# Mutating a minibinder against RecX

The target was the regulatory protein RecX from a Gammaproteobacteria bacterium, possibly a single domain of it.

Target sequence: MKILDEPKAIRLKIMDFLSRREHSSKEIFQKMSQRVESKELLEDSINELVEDGLLSDERFAESYFQSRKNRGFGPLRIKNELIQRGVKESIFNSIQADTEWSFYALEVLEKKTNGKKPEEMKEILKLKKFLNYRGFEFEDIDKAFSMLNKENL

Starting design, an 81-residue minibinder: SEKEALRKVVKKILKKKDITLEDVEDFLKAAREGVVTKKELEEFLKNLAKQIEKALSEGDYKLARALMRYYNTFLRMLKKM

Predicted starting complex, target first:
């Protein structure tokens, strides 16, 4: 592993990561910390890249949010994952503000049940626990079940 | 001096038809240090746009993405000049 000791090399390596996808500043620091001679140079380079607009927690958060939402994860889980990756909660709140989570919970429920209404209480509770584990709130889970029942009518 | 070296780098980059990411980083440093004129930045942005189009046509979407990020940075700098 080559240890980088000048700003241009550090910046170019970070841009190589960013060429593949958006990253948070925390994620970049973690990936770069074992690749640099000076963590102070790394921090300075990260700050410069943020000021340039080349590195953006907001763009990372939007990309991550869409990817996880499309994979069937709910707001509680996505929020925690973003916070762990260094994204401020206020950024998550802004991104998700207009999301109707009951529709996404329904999509996951339909896939899990093959669109068929579960009739046994034991199965219903198991499905609600599954959706809650995926990060959906119970209000949206209940709405998803209501919508599934209406579709079968 | 450092600014004299940066001026030489700017002139060299502006003559190149095909530029590298290293060239783009060198040009960005020069622009930050105030040794790039408005006209030179406009000329560089035109070349950068051509490089983005070339990268897209060749299917090099990683390179195109990186170049587009730089393009937006330079455009913001130009608007402040």
């Amino acid at each position: 592993m080559k240890i980088l000791d000048e700003p241009k090399a550090i910046r170019l390596k970070i841009m190589d990561f960013l060429s593949r996808r958006e990253h948070s500043s925390k994620e970049i620091f973690q990936k770069m910390s074992q690749r640099v001679e000076s963590k102070e140079l790394l921090e300075d380079s990260i700050n410069e890249l943020v000021e340039d607009g080349l590195l953006s927690d907001e763009r990372f958060a939007e990309s991550y949010f869409q990817s996880r939402k499309n994979r069937g994860f709910g707001p509680l889980r996505i929020k925690n994952e973003l916070i762990q990756r260094g994204v401020k909660e206020s950024i998550f709140n802004s991104i998700q503000a207009d999301t109707e989570w009951s529709f996404y919970a329904l999509e996951v429920l339909e896939k899990k049940t093959n669109g068929k209404k579960p009739e046994e209480m034991k199965e219903i509770l198991k499905l609600k626990k599954f959706l809650n584990y995926r990060g959906f709130e119970f209000e949206d889970i209940d709405k998803a079940f209501s919508m599934l029942n209406k579709e079968n009518l | 001096s450092e600014k004299e070296a940066l001026r030489k780098v700017v002139k060299k980059i502006l003559k190149k038809k095909d530029i590298t990411l290293e060239d783009v980083e060198d040009f960005l440093k020069a622009a930050r240090e105030g040794v790039v004129t408005k006209k030179e930045l406009e000329e560089f942005l035109k070349n950068l746009a051509k490089q983005i189009e070339k990268a897209l046509s060749e299917g090099d979407y990683k390179l195109a993405r990186a170049l587009m990020r730089y393009y937006n940075t330079f455009l913001r700098m130009l608007k402040k000049m």

Structures and outcomes alike were computed, so every verdict reflects a modelled interface rather than a measurement.

The starting design met the target with helices 2 and 4. On helix 2, binder E22 and D26 formed salt bridges with target K8, binder E25 with target R11, and binder R32 with target E48 and D52. On helix 4, binder K62 lay against target S19 and R20, and binder Y70 against target M15 and L54. Binder R65, R69, T73 and R76 hydrogen-bonded to the target's backbone. All mutations below are in the binder.

## Candidate 1: E22Q

The E22Q variant was expected to show much weaker binding than the starting design. On helix 2, E22 had rested against target K8 and L12, forming a salt bridge with the lysine. With glutamine, the binder could not be placed reliably. Glutamine is similar in size but neutral, which suggested that the charge mattered.

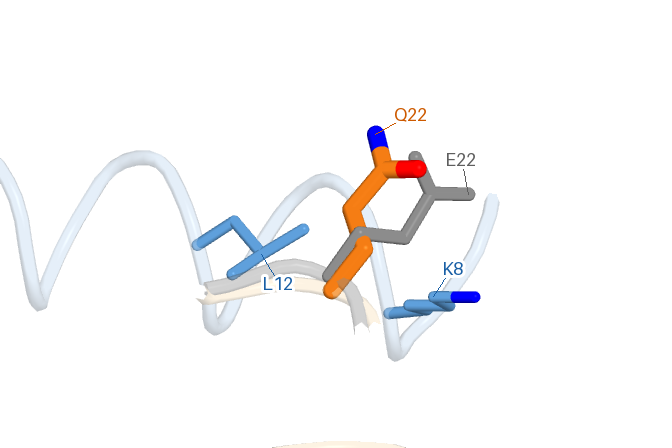
E22Q beside target K8 and L12, with the old side chain in gray, the new one in orange and target residues in blue. Only one of the repeated predictions is pictured each time, with dashes for its possible hydrogen bonds; some don't hold up in repeat predictions, and the text doesn't count them.

## Candidate 2: K62P

Once K62P was in the sequence, predicted affinity was much higher. The helix 4 lysine had touched target S19 and R20, bringing like charges together, whereas proline touched only S19. Relief of that repulsion may have helped, along with the fit of a compact, rigid ring. This became the best design so far.

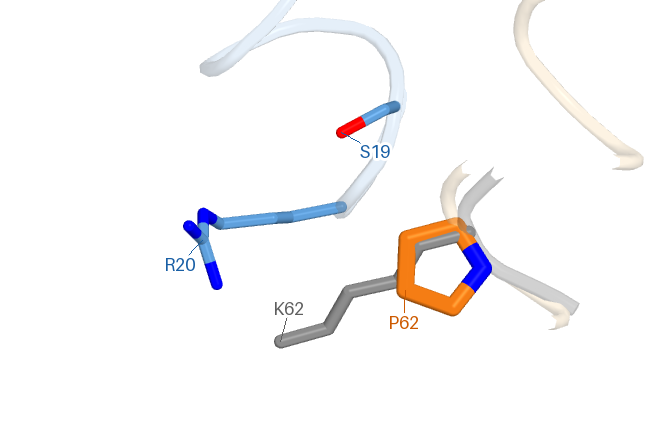
K62P beside target S19 and R20.

## Candidate 3: T73S

The T73S variant's modelled grip on the target was about as tight as before. Serine kept the hydrogen bond from helix 4 to the backbone of target D52 but lost threonine's packing there, while binder R69 gained contact with target M15. Threonine's methyl group seemed dispensable, though the mutation was not kept.

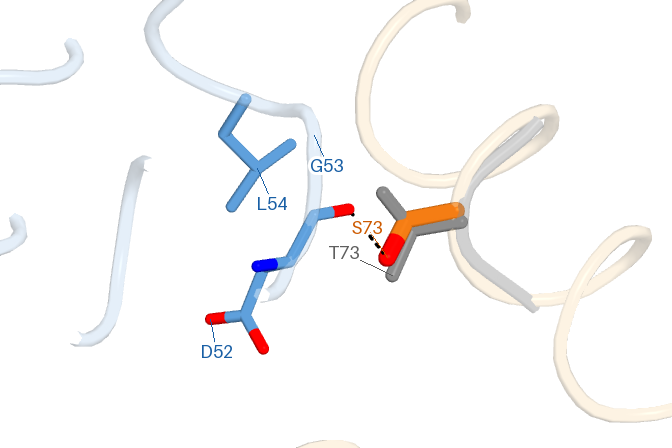
T73S with target D52, G53 and L54.

## Candidate 4: E25A+P62K

The E25A+P62K variant was predicted to bind much more weakly than the best design so far. E25 had lain against target R11 and L12 and paired with the arginine's charge, while P62 had touched target S19. No dependable pose emerged. The pair removed a salt-bridging group and undid the earlier gain, so alanine's share was unclear.

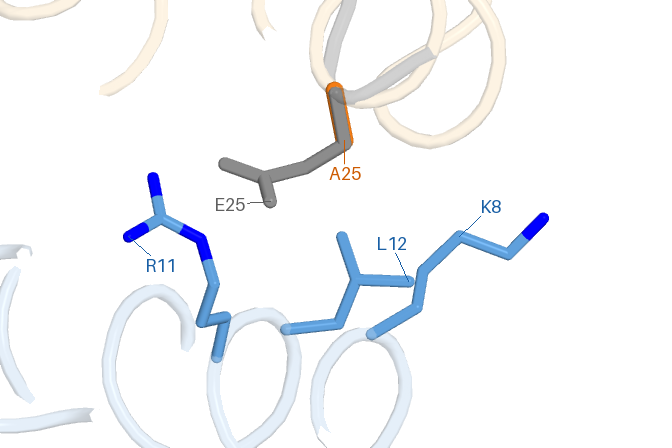
E25A laid onto the earlier design's pose, with target K8, R11 and L12.

## Candidate 5: D26E

With D26E in place, computed affinity was far lower. Both aspartate and glutamate formed a salt bridge from helix 2 to target K8, so the contacts did not explain the loss. The longer side chain may have fitted the space less well.

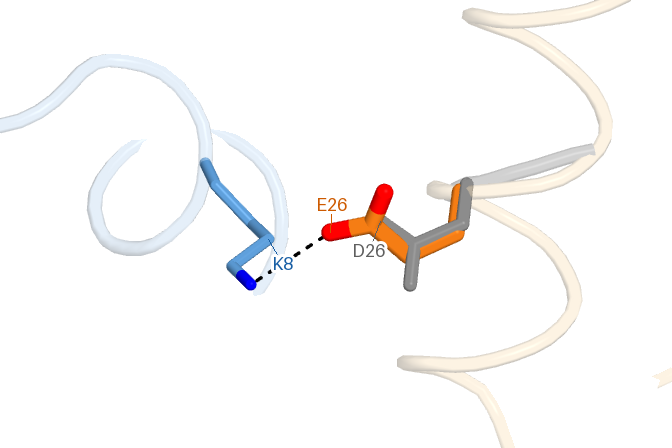
D26E beside target K8.

## Candidate 6: L21I+R65E

The L21I+R65E variant's predicted grip was much looser than before. L21 on helix 2 had grazed target L12, and R65 on helix 4 had hydrogen-bonded to the backbone of target S19. The variant's placement was too uncertain to read. Glutamate cannot donate a hydrogen bond as arginine does, but neither mutation was tested alone.

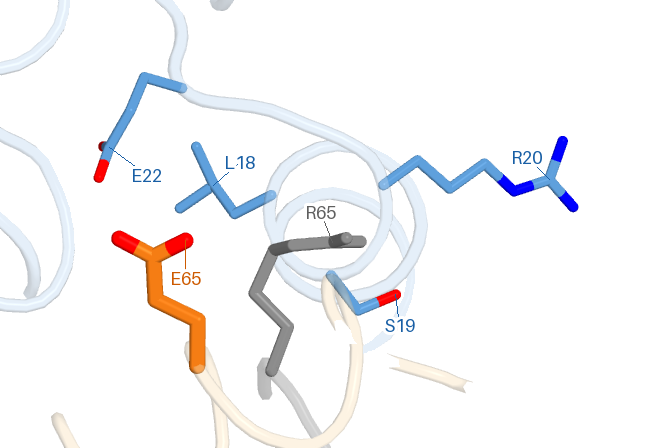
R65E with target L18, S19, R20 and E22.

## Candidate 7: V9E

The V9E variant was expected to bind on par with the best design so far. Neither valine nor glutamate made lasting contact with the target from this helix 1 position, which probably explained the indifference to a new charge. Valine stayed.

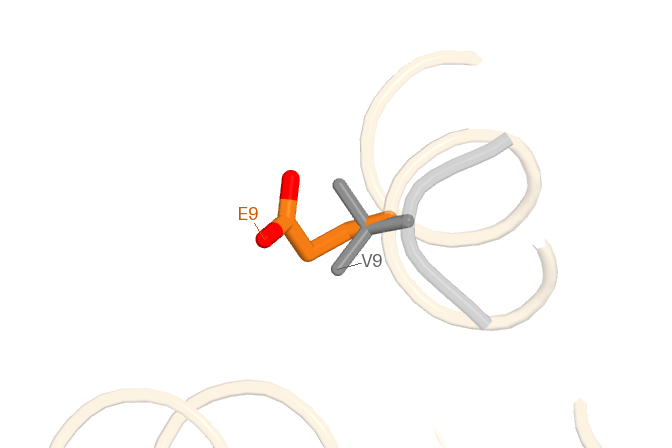
V9E, with no target residue near enough to be drawn.

## Candidate 8: L28V

Once L28V was introduced, predicted affinity was lower. The helix 2 leucine had brushed target R11, D52 and L54, and the shorter valine no longer reached L54. That faint hydrophobic contact may have counted, or valine may have suited the helix less well.

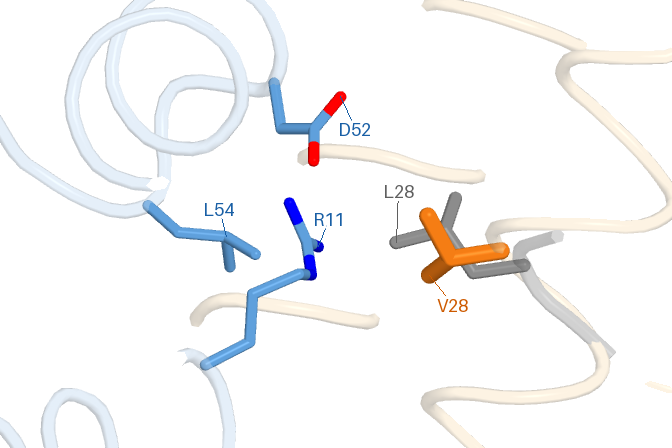
L28V with target R11, D52 and L54.

## Candidate 9: R32Y

The R32Y variant's modelled hold was far looser. R32 on helix 2 had formed a salt bridge with target D52, despite lying near the positive target R11. Tyrosine found no stable partner, the binder shifted, and binder T73 lost its packing against target D52. The arginine's attraction apparently outweighed the nearby repulsion and helped set the pose.

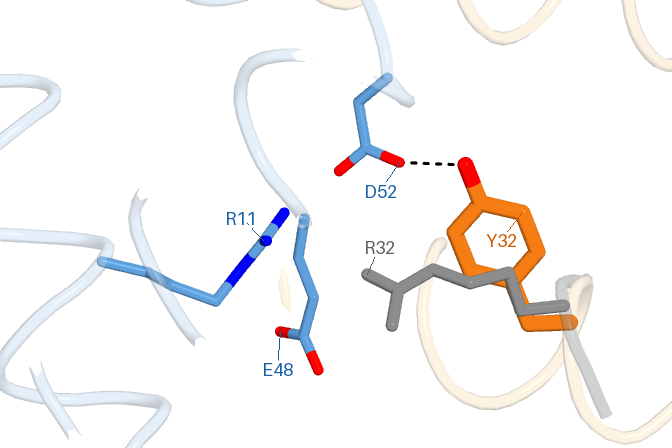
R32Y with target R11, E48 and D52.

## Candidate 10: E22M

The E22M variant was predicted to show weaker binding than the best design so far. In that design's model, E22 lay against target L12, whereas methionine lay against target K8. An acid probably suited this positive patch better, even without a steady salt bridge. The contacts did not explain why methionine cost less than glutamine had.

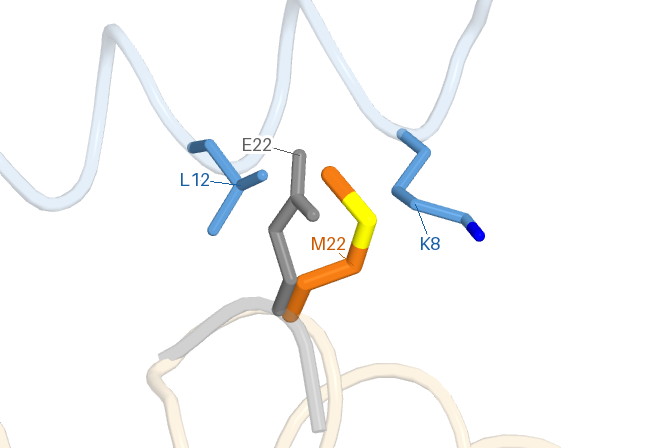
E22M beside target K8 and L12.

## Candidate 11: L21M+V24A

With L21M+V24A in the sequence, computed affinity was higher. Where L21 had only skimmed target L12, methionine settled against target M15. Position 24, also on helix 2, had no persistent target contact before or after. Binder R65 gained packing with target R20, and binder R69 with target L18. Methionine's flexible hydrophobic reach was a plausible cause, although the mutations were not separated. Both were carried forward.

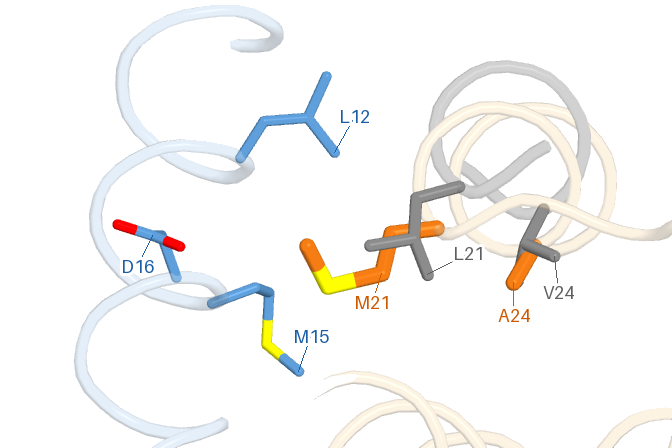
L21M+V24A with target L12, M15 and D16.

## Candidate 12: M21Y+P62Q

The M21Y+P62Q variant's predicted grip was much looser than before. Tyrosine gave up methionine's contact with target M15 and only grazed target L12 and D16. Glutamine touched target S19 and R20, while binder R65 lost its packing against R20. A poorly fitting aromatic ring, the loss of proline, or both could have been responsible.

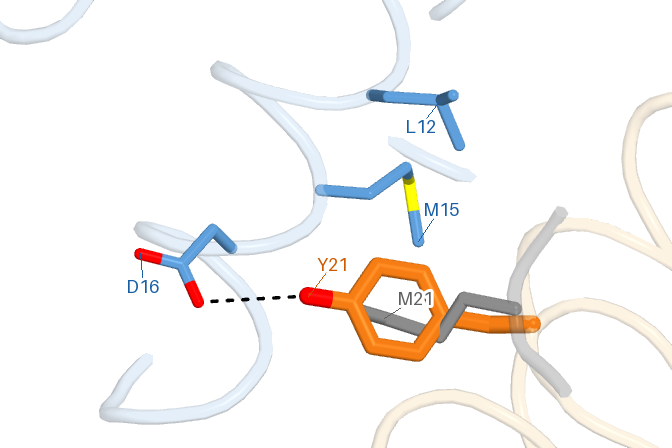
M21Y with target L12, M15 and D16.

## Candidate 13: R69L

The R69L variant was expected to show stronger binding than the best design so far. On helix 4, R69 had touched target M15 and L18, hydrogen-bonded to the L18 backbone and formed a salt bridge with target E22, but it also sat near the positive target R59. Leucine kept only the M15 contact, and binder R65 gained contact with target R21. A hydrophobic partner for M15, free of repulsion, seemed worth more than the polar bonds. R69L was kept.

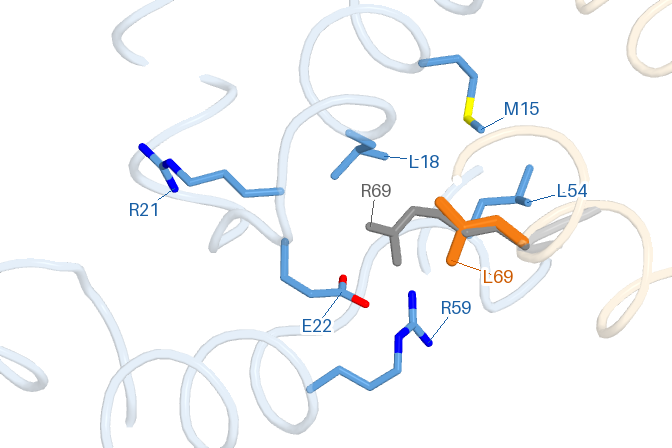
R69L with target M15, L18, R21, E22, L54 and R59.

## Candidate 14: A66M+T73V

Once A66M+T73V was in helix 4, predicted affinity was lower. A66 had sat against target S19, which methionine scarcely touched. Valine lost threonine's packing and backbone hydrogen bond with target D52 and met target L54 instead. Binder L69 moved from target M15 to L18, and binder M21 replaced binder E22 against target L12. Either the added bulk or the missing hydroxyl could have caused the decline.

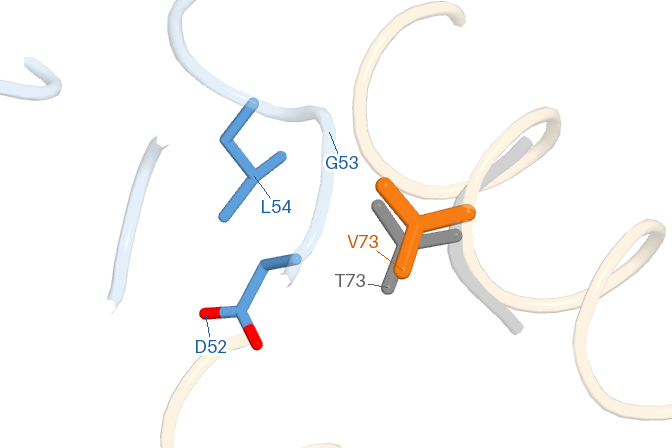
T73V with target D52, G53 and L54.

## Candidate 15: D26G

The D26G variant's computed grip was far looser. The salt bridge to target K8 vanished and the binder moved. Binder E22 lost its packing with target K8 and L12, as did binder E25 with L12. New contacts, from binder M21 to target L12 and binder R32 to target E51, did not compensate. Aspartate seemed to anchor helix 2, which glycine may also have made more flexible.

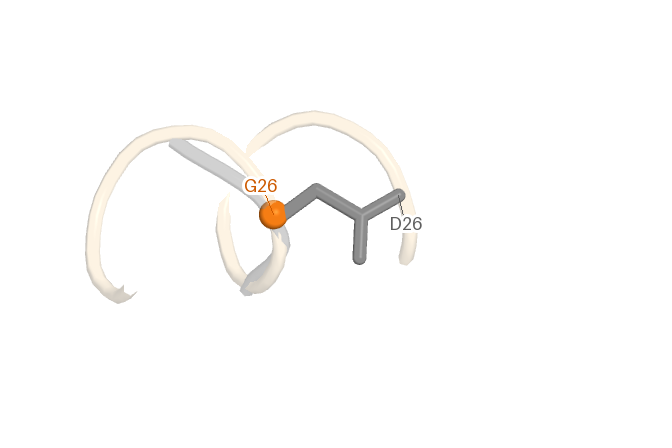
D26G, with the old binder laid onto the new pose and no target residue near enough to be drawn.

## Candidate 16: E22Q

The E22Q variant, now built on the best design so far, was predicted to bind much more weakly. E22 had been touching target K8 and L12, with a salt bridge to K8, and glutamine again left no trustworthy pose. Gains elsewhere had apparently not removed the need for this charge.

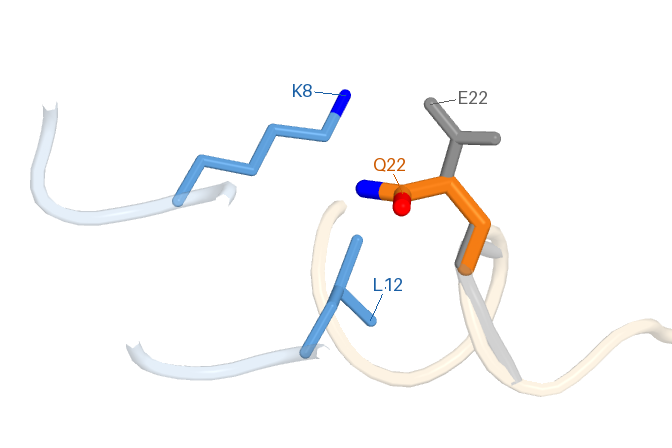
E22Q laid onto the earlier design's pose, with target K8 and L12.

## Candidate 17: E25I

With E25I in helix 2, modelled affinity was far lower. Isoleucine preserved the packing against target R11 and L12 but could not form the salt bridge to R11. A new bridge from binder R32 to target E51 did not make up for it. This pointed to charge as the glutamate's main contribution.

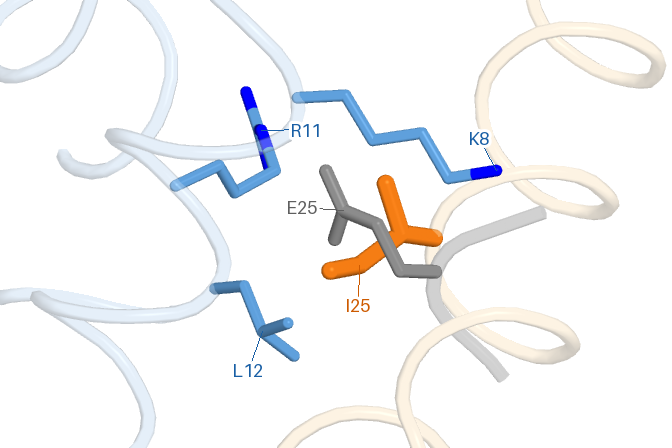
E25I with target K8, R11 and L12.

## Candidate 18: R65Q

The R65Q variant's predicted grip was neither clearly tighter nor looser. Arginine had stretched along target S19, R20 and R21, while glutamine touched only S19. The extra reach and positive charge therefore seemed to add little. Arginine was retained.

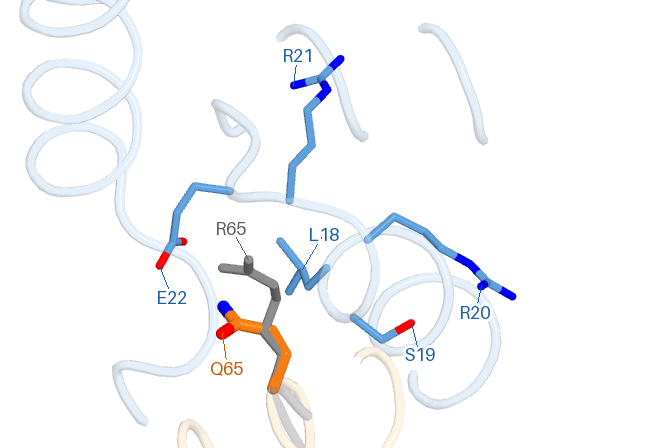
R65Q with target L18, S19, R20, R21 and E22.

## Candidate 19: P62I

The P62I variant was expected to show much weaker binding than the best design so far. Isoleucine lost proline's contact with target S19, and the pose changed. Binder E22 slipped off target K8 and L12, and binder E25 off L12, while binder R32 gained packing with target E51 and D52, and binder L69 with target L54. Isoleucine is also uncharged, so proline's benefit probably involved its shape or backbone constraint.

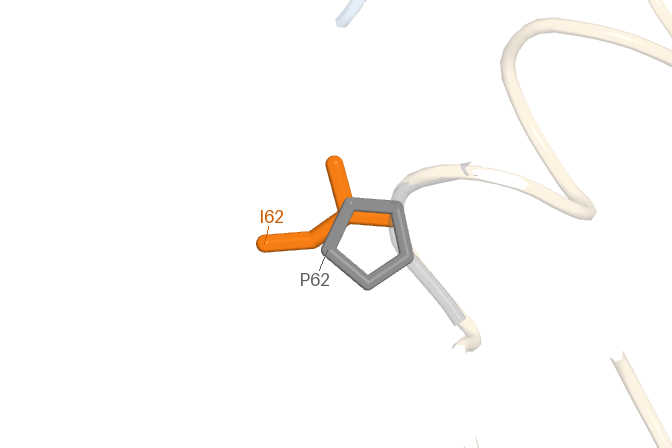
P62I, with the old binder laid onto the new pose and no target residue near enough to be drawn.

## The final design and what the target favors

The best design overall was candidate 13, carrying L21M+V24A+K62P+R69L. It was predicted to bind much more strongly than the starting design, and its interface was modelled with confidence.

Final sequence: SEKEALRKVVKKILKKKDITMEDAEDFLKAAREGVVTKKELEEFLKNLAKQIEKALSEGDYPLARALMLYYNTFLRMLKKM

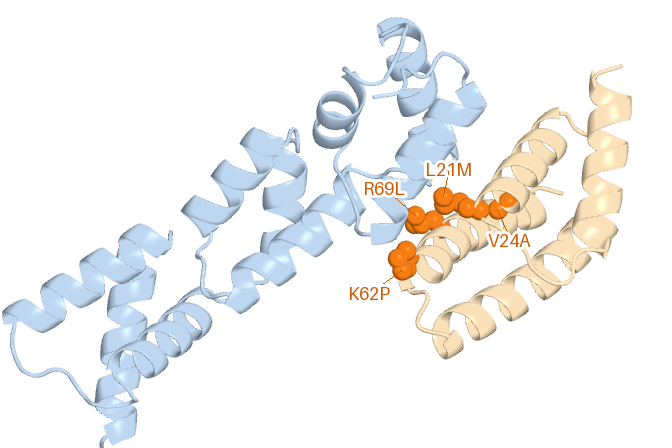
The final complex, with the target in pale blue, the binder in pale orange and the side chains changed from the start as orange spheres.

The predictions favored an acidic face on binder helix 2 opposite target K8 and R11, with glutamate at 22 and 25 and aspartate specifically at 26. Further along that helix, they favored arginine at 32, facing target E48 and D52.

Around target M15 and L54, the preferred design offered hydrophobic side chains: binder M21, L69 and Y70, with leucine favored over valine at 28. The support for M21 came only from paired mutations, and Y70 was never varied.

On helix 4, the predictions favored proline at 62 against target S19, with alanine retained nearby at 66. Position 65 accepted arginine or glutamine. Position 73 accepted threonine or serine, both able to hydrogen-bond to the backbone of target D52, as the unvaried binder R76 also did.

The changes to avoid, by these predictions, were neutralizing the helix 2 acids, lengthening D26, exchanging R32 for tyrosine and replacing P62. Tyrosine at 21, glutamate at 65, methionine at 66 and valine at 73 remained suspect, since each appeared only in a pair that fared worse.